Scientist: The target is a CSD domain-containing protein from Kutzneria: MAEGTVTWWHGGKGYGFVCPDGGGPDLTVYFTQLRDGLTKLVQGDRVSYELVTTSKGPLVVNVRTAVDHERK

The starting antibody Fv, numbered sequentially along each chain, is: VH: QVQLVESGGGVVQPGRSLRLSCAASGFTISTYFMHWVRQAPGKGLEWVAIIFRVGDDKYYADSVKGRFTISRDNSKNTLHLQMNSLRAEDTAIYYCARQILGISPYAKKYGKEVWGQGTTVTVSS VL: QSVLTQPPSVSEAPRQRVTISCSGSSSNIGSNIVNWYQQFPGKAPKLLIYYNNKRPSGVSDRFSGSKSGTSASLAISGLQSEDEAYYYCAALDSSKNRYVFGGGTKLTVL

Structure prediction before any mutation:
């Protein structure tokens, strides 16, 4: 379970990008991985997600709204 | 040390083409969103184009759409702006920039915004 | 005719406080993060405020940002002559899928 912040969401194409808290390049997020009734993301949204290793590299799955305990 | 250096500016006649280059050092250009931003003499900043890190998605300001093409050459670690059908209103200093969409305050260390010094394009008869 | 509207200029005496407004719409400021840039003549812009109200390392706490509805504001307290520059707000515009800058505000310290 990892957390990150949405940097861009392209609603017309159903994907966007998340900046991981742990560092590294932004991760691609597809709308098919949104959970808990989410249909889109908004820039600045806090999300939790899982990474699955695939032959094509890491895949972001199970994207949910992050629980915000300390936001500053 | 992270640095961006633009080149390829000059004086050209309307209707002609020009290709700008932006050399990146201290990081791998393909891992970041890259942008072109321009500033006409005495005017404000105008965002021109973005190229996404992987997948080559590109977006343009309406003022340049269909005439300009953003691209990158990963083997040379350079960003490019091909400018066709140039007009007087394209006269500006052109900056390349890394990761303008911002860095999360939650991220430990990545994606800091970086700007080059600019290269000047003058389109005049 | 910028998508984000800023006053063309503001001025104030040293040590005073000034605010620079930025007015947008629901598709940009209303829905998205606002950033602010400082630009000195002949130099590239420098990120001054990000994520609506956060300061990058090395930016004085005399600079603060805020956002309400479809508007944003940059405040500069304890004005110094070194603050004379152009200031730009910026945000993603979701309806157009592009980044937009305000028209810029020239700050003069009297």
């Amino acid at each position: 379970m990892a957390e990150g912040t949405v940097t861009w969401w392209h609603g017309g194409k159903g994907y966007g990008f998340v900046c991981p808290d742990g560092g590294g390049p932004d991760l691609t997020v597809y709308f098919t991985q949104l959970r808990d009734g989410l249909t889109k993301l908004v820039q600045g949204d806090r999300v939790s997600y899982e990474l699955v290793t695939t032959s094509k590299g890491p895949l972001v799955v199970n994207v949910r709204t992050a629980v915000d305990h300390e936001r500053k | 040390q992270v640095q961006l250096v633009e080149s390829g500016g000059g004086v050209v006649q309307p209707g002609r083409s020009l290709r700008l280059s932006c050399a990146a050092s201290g990081f791998t250009i393909s891992t970041y969103f890259m942008h072109w931003v321009r500033q006409a003499p005495g005017k404000g900043l105008e965002w021109v184009a973005i190229i996404f890190r992987v997948g080559d998605d590109k977006y343009y300001a309406d003022s340049v759409k269909g005439r300009f093409t953003i691209s990158r050459d990963n083997s040379k670690n350079t960003l490019h702006l091909q400018m066709n059908s140039l007009r007087a209103e394209d006269t500006a200093i052109y900056y390349c920039a890394r990761q303008i969409l911002g860095i999360s305050p939650y991220a430990k260390k990545y994606g800091k915004e970086v700007w080059g010094q600019g290269t000047t394009v003058t389109v005049s008869s | 005719q910028s998508v984000l509207t800023q006053p063309p200029s503001v001025s104030e005496a040293p040590r005073q406080r000034v605010t620079i407004s930025c007015s947008g719409s629901s598709s940009n400021i209303g829905s998205n993060i606002v950033n602010w840039y400082q630009q000195f003549p002949g130099k590239a812009p420098k990120l001054l405020i990000y994520y609506n109200n956060k300061r990058p390392s090395g930016v004085s706490d005399r600079f603060s940002g805020s956002k309400s509805g479809t508007s944003a504001s940059l405040a500069i307290s304890g004005l110094q002559s070194e603050d004379e520059a152009y200031y730009y707000c910026a945000a993603l515009d979701s309806s157009k899928n592009r980044y937009v800058f305000g028209g810029g505000t020239k700050l003069t310290v009297l």

Colleague: All the structures and binding changes here are computed, not measured.

Scientist: In the first round, is binding stronger or weaker with heavy K58T + light N97Y?

Colleague: Stronger, by prediction. In light CDR3, Asn97 only grazes the target's Trp8 and His10, whereas tyrosine rests against both. Heavy position 58, in CDR2, has no lasting contact as lysine or threonine, and heavy Ser104 stops leaning on target Thr5. The fuller contact at light 97 may help, but neither mutation is tested alone. Both enter the parent sequence.

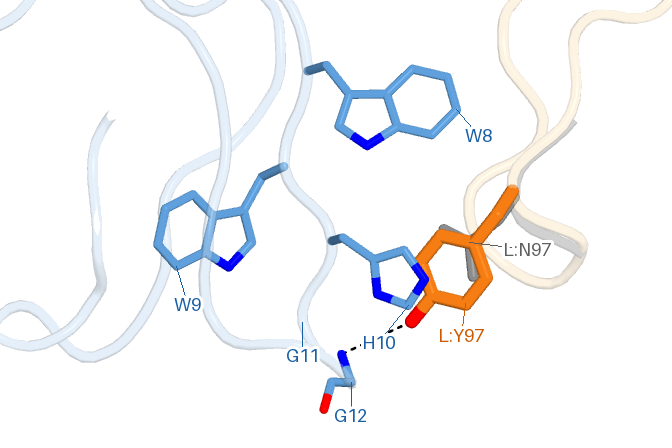
Light N97Y near target Trp8 and His10, with the old side chain gray, the new one orange and target residues blue. Each close-up shows one of several predicted models, with close polar atoms joined by dashes; the text goes by what most predictions agree on, which may be fewer bonds.

Scientist: Would you tag light L92S + S94D as better, worse or a tie?

Colleague: Far worse, as modelled. Both sit in light CDR3, where the parent's Leu92 lies against target Trp8 and Gln43 while Ser94 holds no steady contact. The variant has no reliable pose, so its contacts are unknown. Trading a hydrophobic leucine for a small polar serine is the likelier cause, though that is an inference.

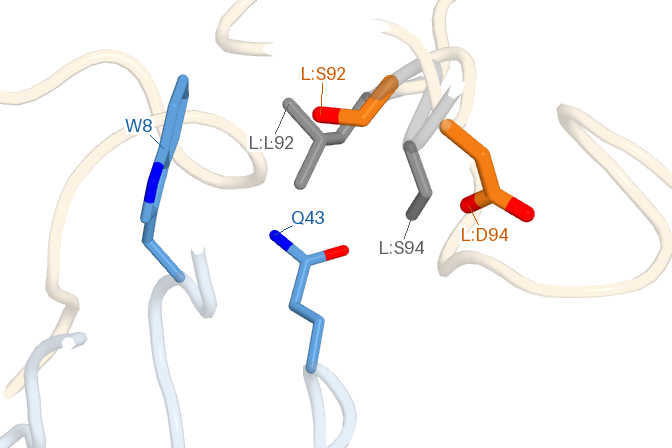
Light L92S + S94D laid onto the parent's pose, with target Trp8 and Gln43.

Scientist: What's the binding outcome of heavy F52Y + light L92I?

Colleague: A large predicted reduction. Heavy Phe52, in CDR2, nestles among the target's Trp8, Tyr15 and Phe17, and tyrosine keeps Trp8 and Phe17 but loses Tyr15. Light Ile92 touches Trp8 and Gln43 as leucine does, yet light Tyr97 slips off Trp8. An added hydroxyl or a differently branched side chain may disturb the fit around this aromatic patch, but I can't say which.

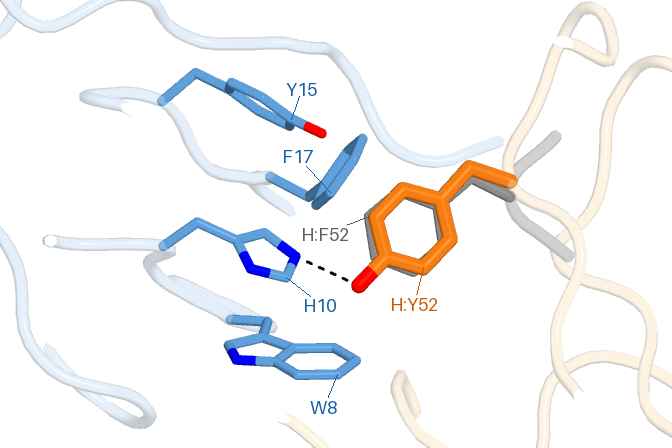
Heavy F52Y with target Trp8, His10, Tyr15 and Phe17.

Scientist: Does heavy D57Q weaken or strengthen the association?

Colleague: It is predicted to weaken it greatly. Asp57, in heavy CDR2, hydrogen-bonds to target Tyr15. Glutamine keeps that bond and also lies against the ring, but heavy Gln99 loses its hydrogen bond to target Asp26, and light Tyr97 leaves Trp8. Perhaps the longer, neutral side chain shifts how the antibody sits, so a local gain costs contacts elsewhere.

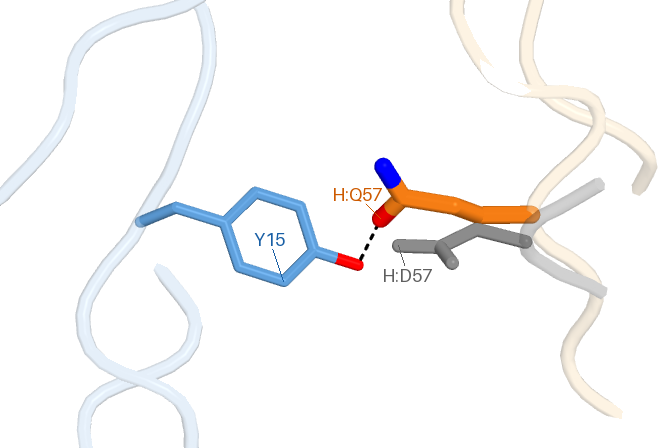
Heavy D57Q beside target Tyr15.

Scientist: Which way does binding move with heavy D57L + light Y97E?

Colleague: Sharply downward in the prediction, with no trustworthy pose. Leucine cannot make the side-chain hydrogen bond that heavy Asp57 has with target Tyr15, and glutamate lacks the ring that light Tyr97 sets against Trp8 and His10. Either could matter, although the previous round already shows that heavy 57 is sensitive.

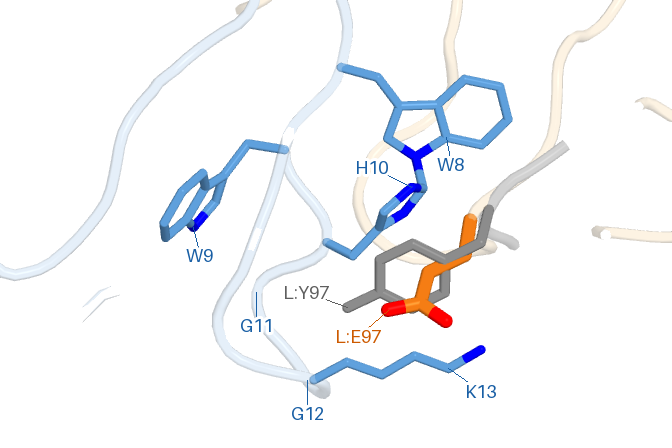
Light Y97E beside the target stretch from Trp8 to Lys13.

Scientist: Is heavy R53N + G102F a stronger or a weaker binder?

Colleague: Stronger, the prediction says. In heavy CDR3, Gly102 just brushes target Thr7, Cys19 and Gln43, while phenylalanine covers those and Thr5. In heavy CDR2, Asn53 keeps arginine's hydrogen bond to the backbone of target Asp26 but gives up its contact with Pro25. Heavy Ser104 also loses its hydrogen bond to target Thr5, and light Ile33 its contact with Gly44. The credit can't be divided from this round, and both mutations join the parent sequence.

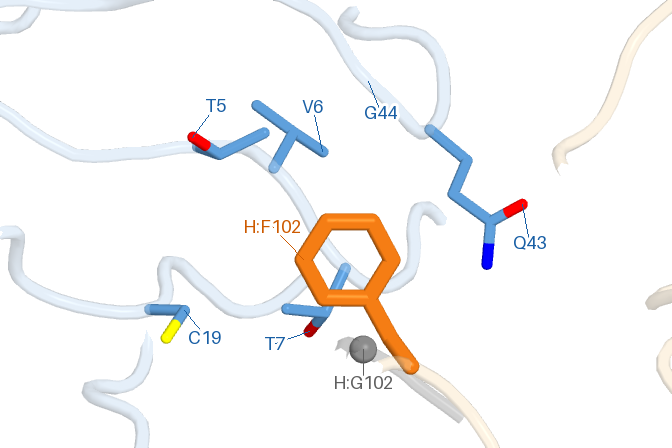
Heavy G102F with target Thr5, Thr7, Cys19 and Gln43.

Scientist: Better, worse or a tie for light Y97D?

Colleague: A predicted tie. Aspartate replaces the ring's contact with target Trp8 and His10 by a hydrogen bond to His10, and heavy Ile50 comes to rest against Trp8. Those gains may offset the loss, so a ring is apparently not essential here. The parent keeps Tyr97.

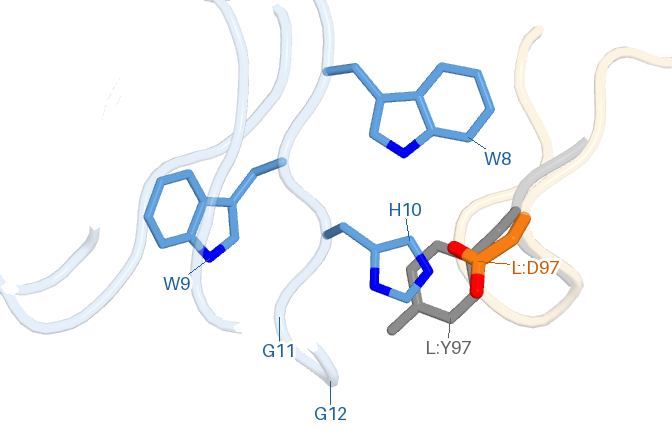
Light Y97D near target Trp8 and His10.

Scientist: What comes of heavy S104G + light Y97F?

Colleague: A steep reduction in predicted binding, and no dependable pose. In the parent, heavy Ser104 in CDR3 touches target Cys19, and light Tyr97 meets Trp8 and His10. Glycine removes a side chain and could loosen the loop, while phenylalanine removes a hydroxyl. Since aspartate is tolerated at light 97, polarity may count there, but the two mutations can't be separated.

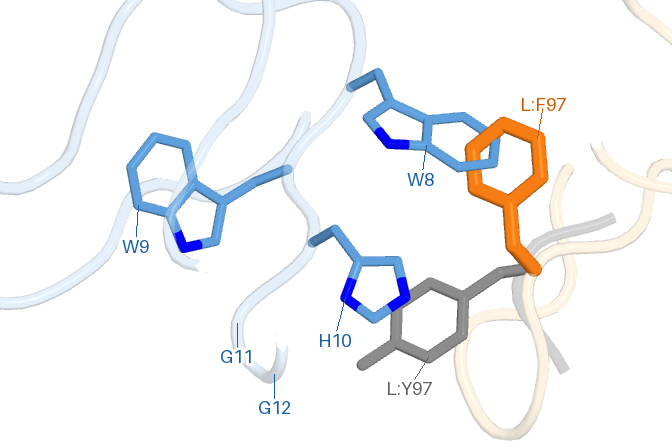
Light Y97F laid onto the parent's pose, near target Trp8 and His10.

Scientist: Does light L92F strengthen the association or weaken it?

Colleague: It weakens it severely in the model, which cannot place the variant with confidence. This mutation stands alone, so the loss belongs to light 92. Phenylalanine is hydrophobic too, but probably too bulky for leucine's place against target Trp8 and Gln43. Together with the serine and isoleucine variants, that suggests shape matters here.

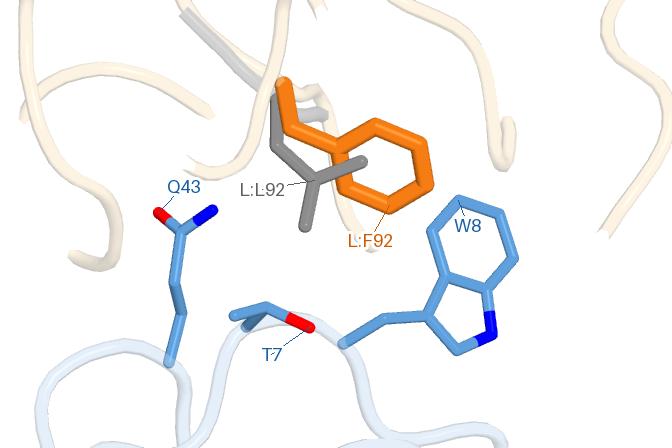
Light L92F laid onto the parent's pose, with target Thr7, Trp8 and Gln43.

Scientist: In which direction does heavy S104A + Y106H take binding?

Colleague: Downward, by a wide predicted margin. Within heavy CDR3, Ala104 touches target Cys19 as serine does. His106 keeps tyrosine's contact with Arg46 and adds contact and a hydrogen bond with target Glu70, while heavy Phe102 comes away from Thr5. These contacts don't readily explain so large a drop, though both variants lacking Ser104 fare badly.

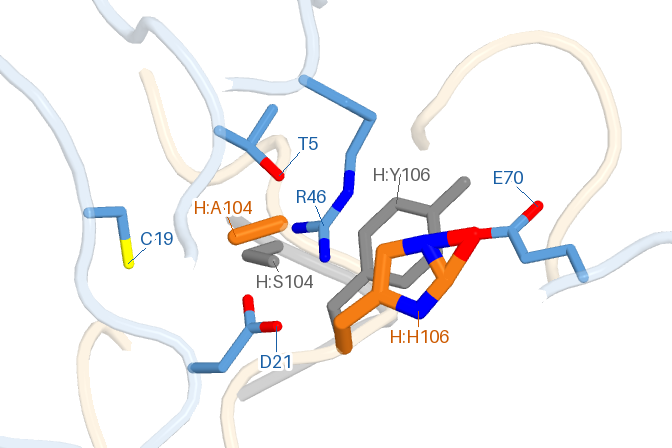
Heavy S104A + Y106H with target Cys19, Arg46 and Glu70.

Scientist: Stronger or weaker with heavy G55P?

Colleague: Stronger, as computed. Gly55 in heavy CDR2 makes no lasting contact, but proline sits against target Tyr15. Nearby, heavy Val54 gains a backbone hydrogen bond to target Thr28, and heavy Asp57 a salt bridge with Lys13, although heavy Tyr59 loses a hydrogen bond to Tyr15. Proline rings pair well with aromatic faces, and its rigidity may hold the loop in a useful shape. It goes into the parent sequence.

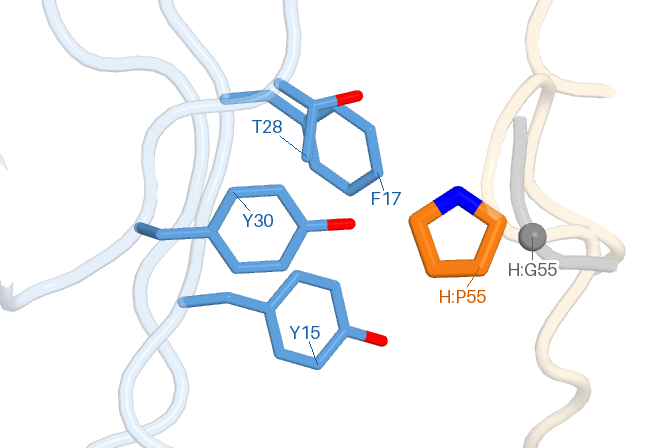
Heavy G55P with target Tyr15, Phe17, Thr28 and Tyr30.

Scientist: How would you tag heavy F102G + light S94D: better, worse or a tie?

Colleague: A tie, by prediction. Phenylalanine's broad contact with target Thr5, Thr7, Cys19 and Gln43 gives way to glycine's faint touch on Thr7, Cys19 and Asp26. In exchange, heavy Ser104 and Tyr59 recover their hydrogen bonds to target Thr5 and Tyr15, and light Ile33 returns to Gly44. Light 94 stays out of steady contact. So Phe102 looks dispensable here, and the tolerance of Asp94 points further toward L92S in the second round. The parent is unchanged.

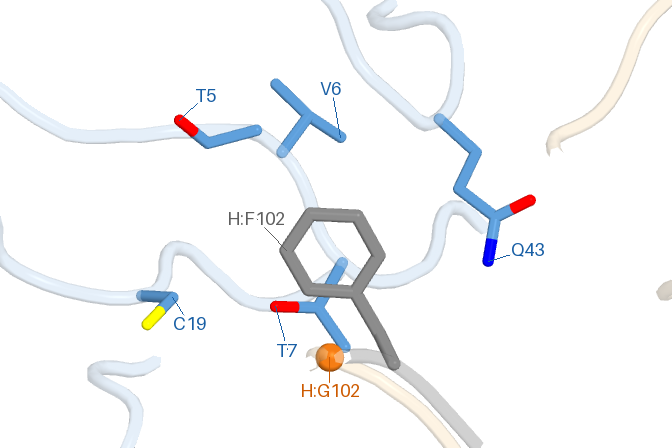
Heavy F102G with target Thr5, Thr7, Cys19 and Gln43.

Scientist: What's the outcome for binding of heavy Y106L?

Colleague: A predicted reduction. Leucine still touches target Arg46, and heavy Tyr59 regains its hydrogen bond to Tyr15, so no lost contact accounts for it. Tyrosine's electron-rich ring may suit arginine's flat, charged end better than leucine does, and perhaps better than the smaller histidine tried earlier.

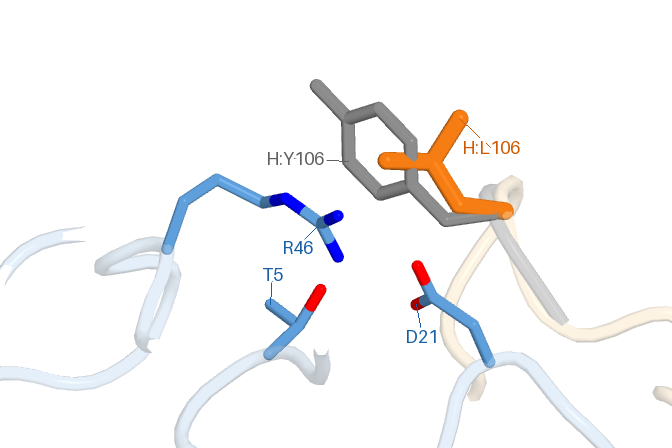
Heavy Y106L with target Thr5, Asp21 and Arg46.

Scientist: Does light K54R weaken or strengthen the association?

Colleague: It is expected to do neither. This light CDR2 position has no stable contact with the target as lysine or arginine, and the positive charge is preserved. The parent keeps lysine.

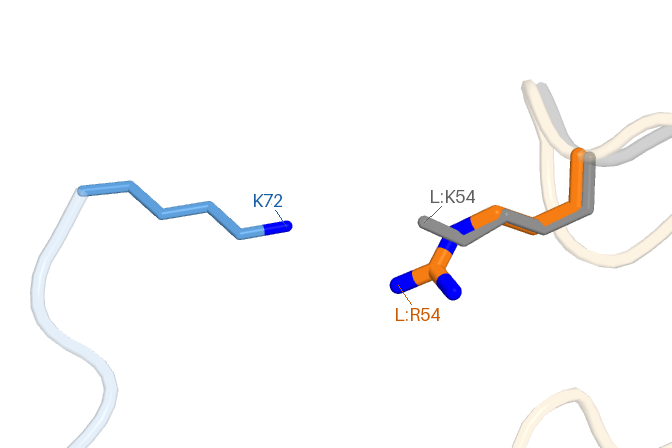
Light K54R with target Lys72.

Scientist: And the direction of any change with heavy D57E + Y59A?

Colleague: Downward: predicted binding deteriorates. Glu57 keeps the salt bridge with target Lys13 but lies against Tyr15 instead of hydrogen-bonding to it. Tyr59, also in heavy CDR2, covers target Trp8 and His10 and hydrogen-bonds to Lys13, all of which alanine forfeits. Heavy Pro55 gains contact with target Phe17, evidently not enough to compensate. Either mutation could contribute, and neither is kept.

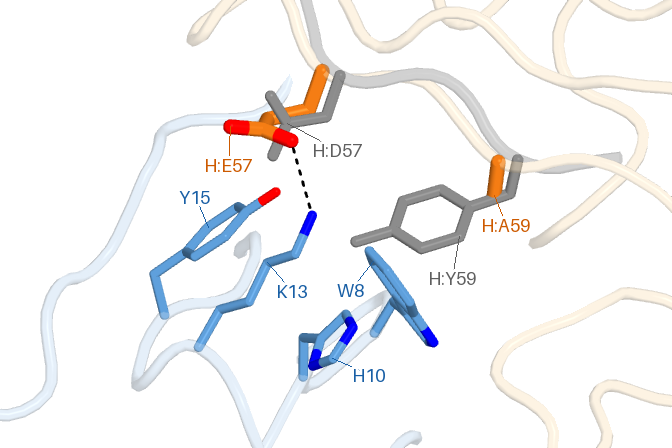
Heavy D57E + Y59A with target Trp8, His10, Lys13 and Tyr15.

Scientist: Which design comes out best overall?

Colleague: The one with heavy R53N + G55P + K58T + G102F and light N97Y. It has a confidently modelled interface and is predicted to bind far better than the start: VH: QVQLVESGGGVVQPGRSLRLSCAASGFTISTYFMHWVRQAPGKGLEWVAIIFNVPDDTYYADSVKGRFTISRDNSKNTLHLQMNSLRAEDTAIYYCARQILFISPYAKKYGKEVWGQGTTVTVSS VL: QSVLTQPPSVSEAPRQRVTISCSGSSSNIGSNIVNWYQQFPGKAPKLLIYYNNKRPSGVSDRFSGSKSGTSASLAISGLQSEDEAYYYCAALDSSKYRYVFGGGTKLTVL

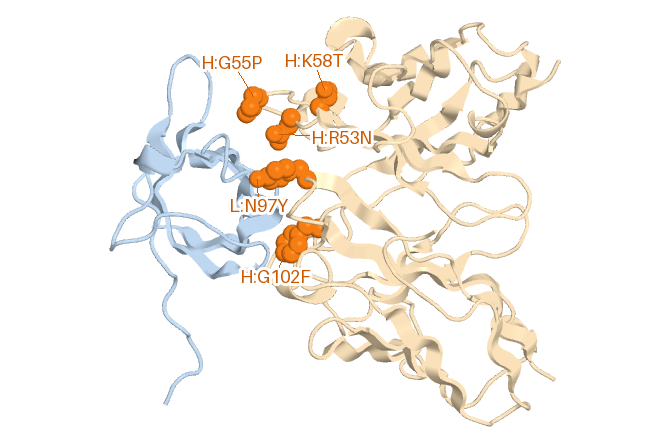
The whole final complex, with the target pale blue, the binder pale orange and side chains that differ from the start as orange spheres.

Scientist: So what does this target want from a binder?

Colleague: The predictions favor a close fit around its aromatic residues. Target Trp8 is surrounded by heavy Phe52, Tyr59 and Leu101 and light Leu92 and Tyr97, while heavy Phe33 and Phe52 cover Phe17. Leucine is preferred at light 92, and light 97 accepts either a tyrosine against His10 or an aspartate bonded to it. Near target Tyr15 and Lys13, they favor a rigid proline at heavy 55 and a short, acidic aspartate at heavy 57.

They also favor heavy Tyr106 against target Arg46 and, less certainly, heavy Ser104 by Cys19. Heavy 102 can be phenylalanine or glycine. Polar contacts complete the modelled interface, with heavy Asn53, Gln99 and Lys112 engaging target Asp26, and the light Ile33 backbone bonding to Gln43.

The clearest things to avoid are a bulky ring at light 92, glutamine at heavy 57 and leucine at heavy 106. Changes at heavy 52, 59 and 104 look risky too, though they appear only in pairs. Even conservative swaps can be costly in these predictions, and an added contact is no guarantee of a gain.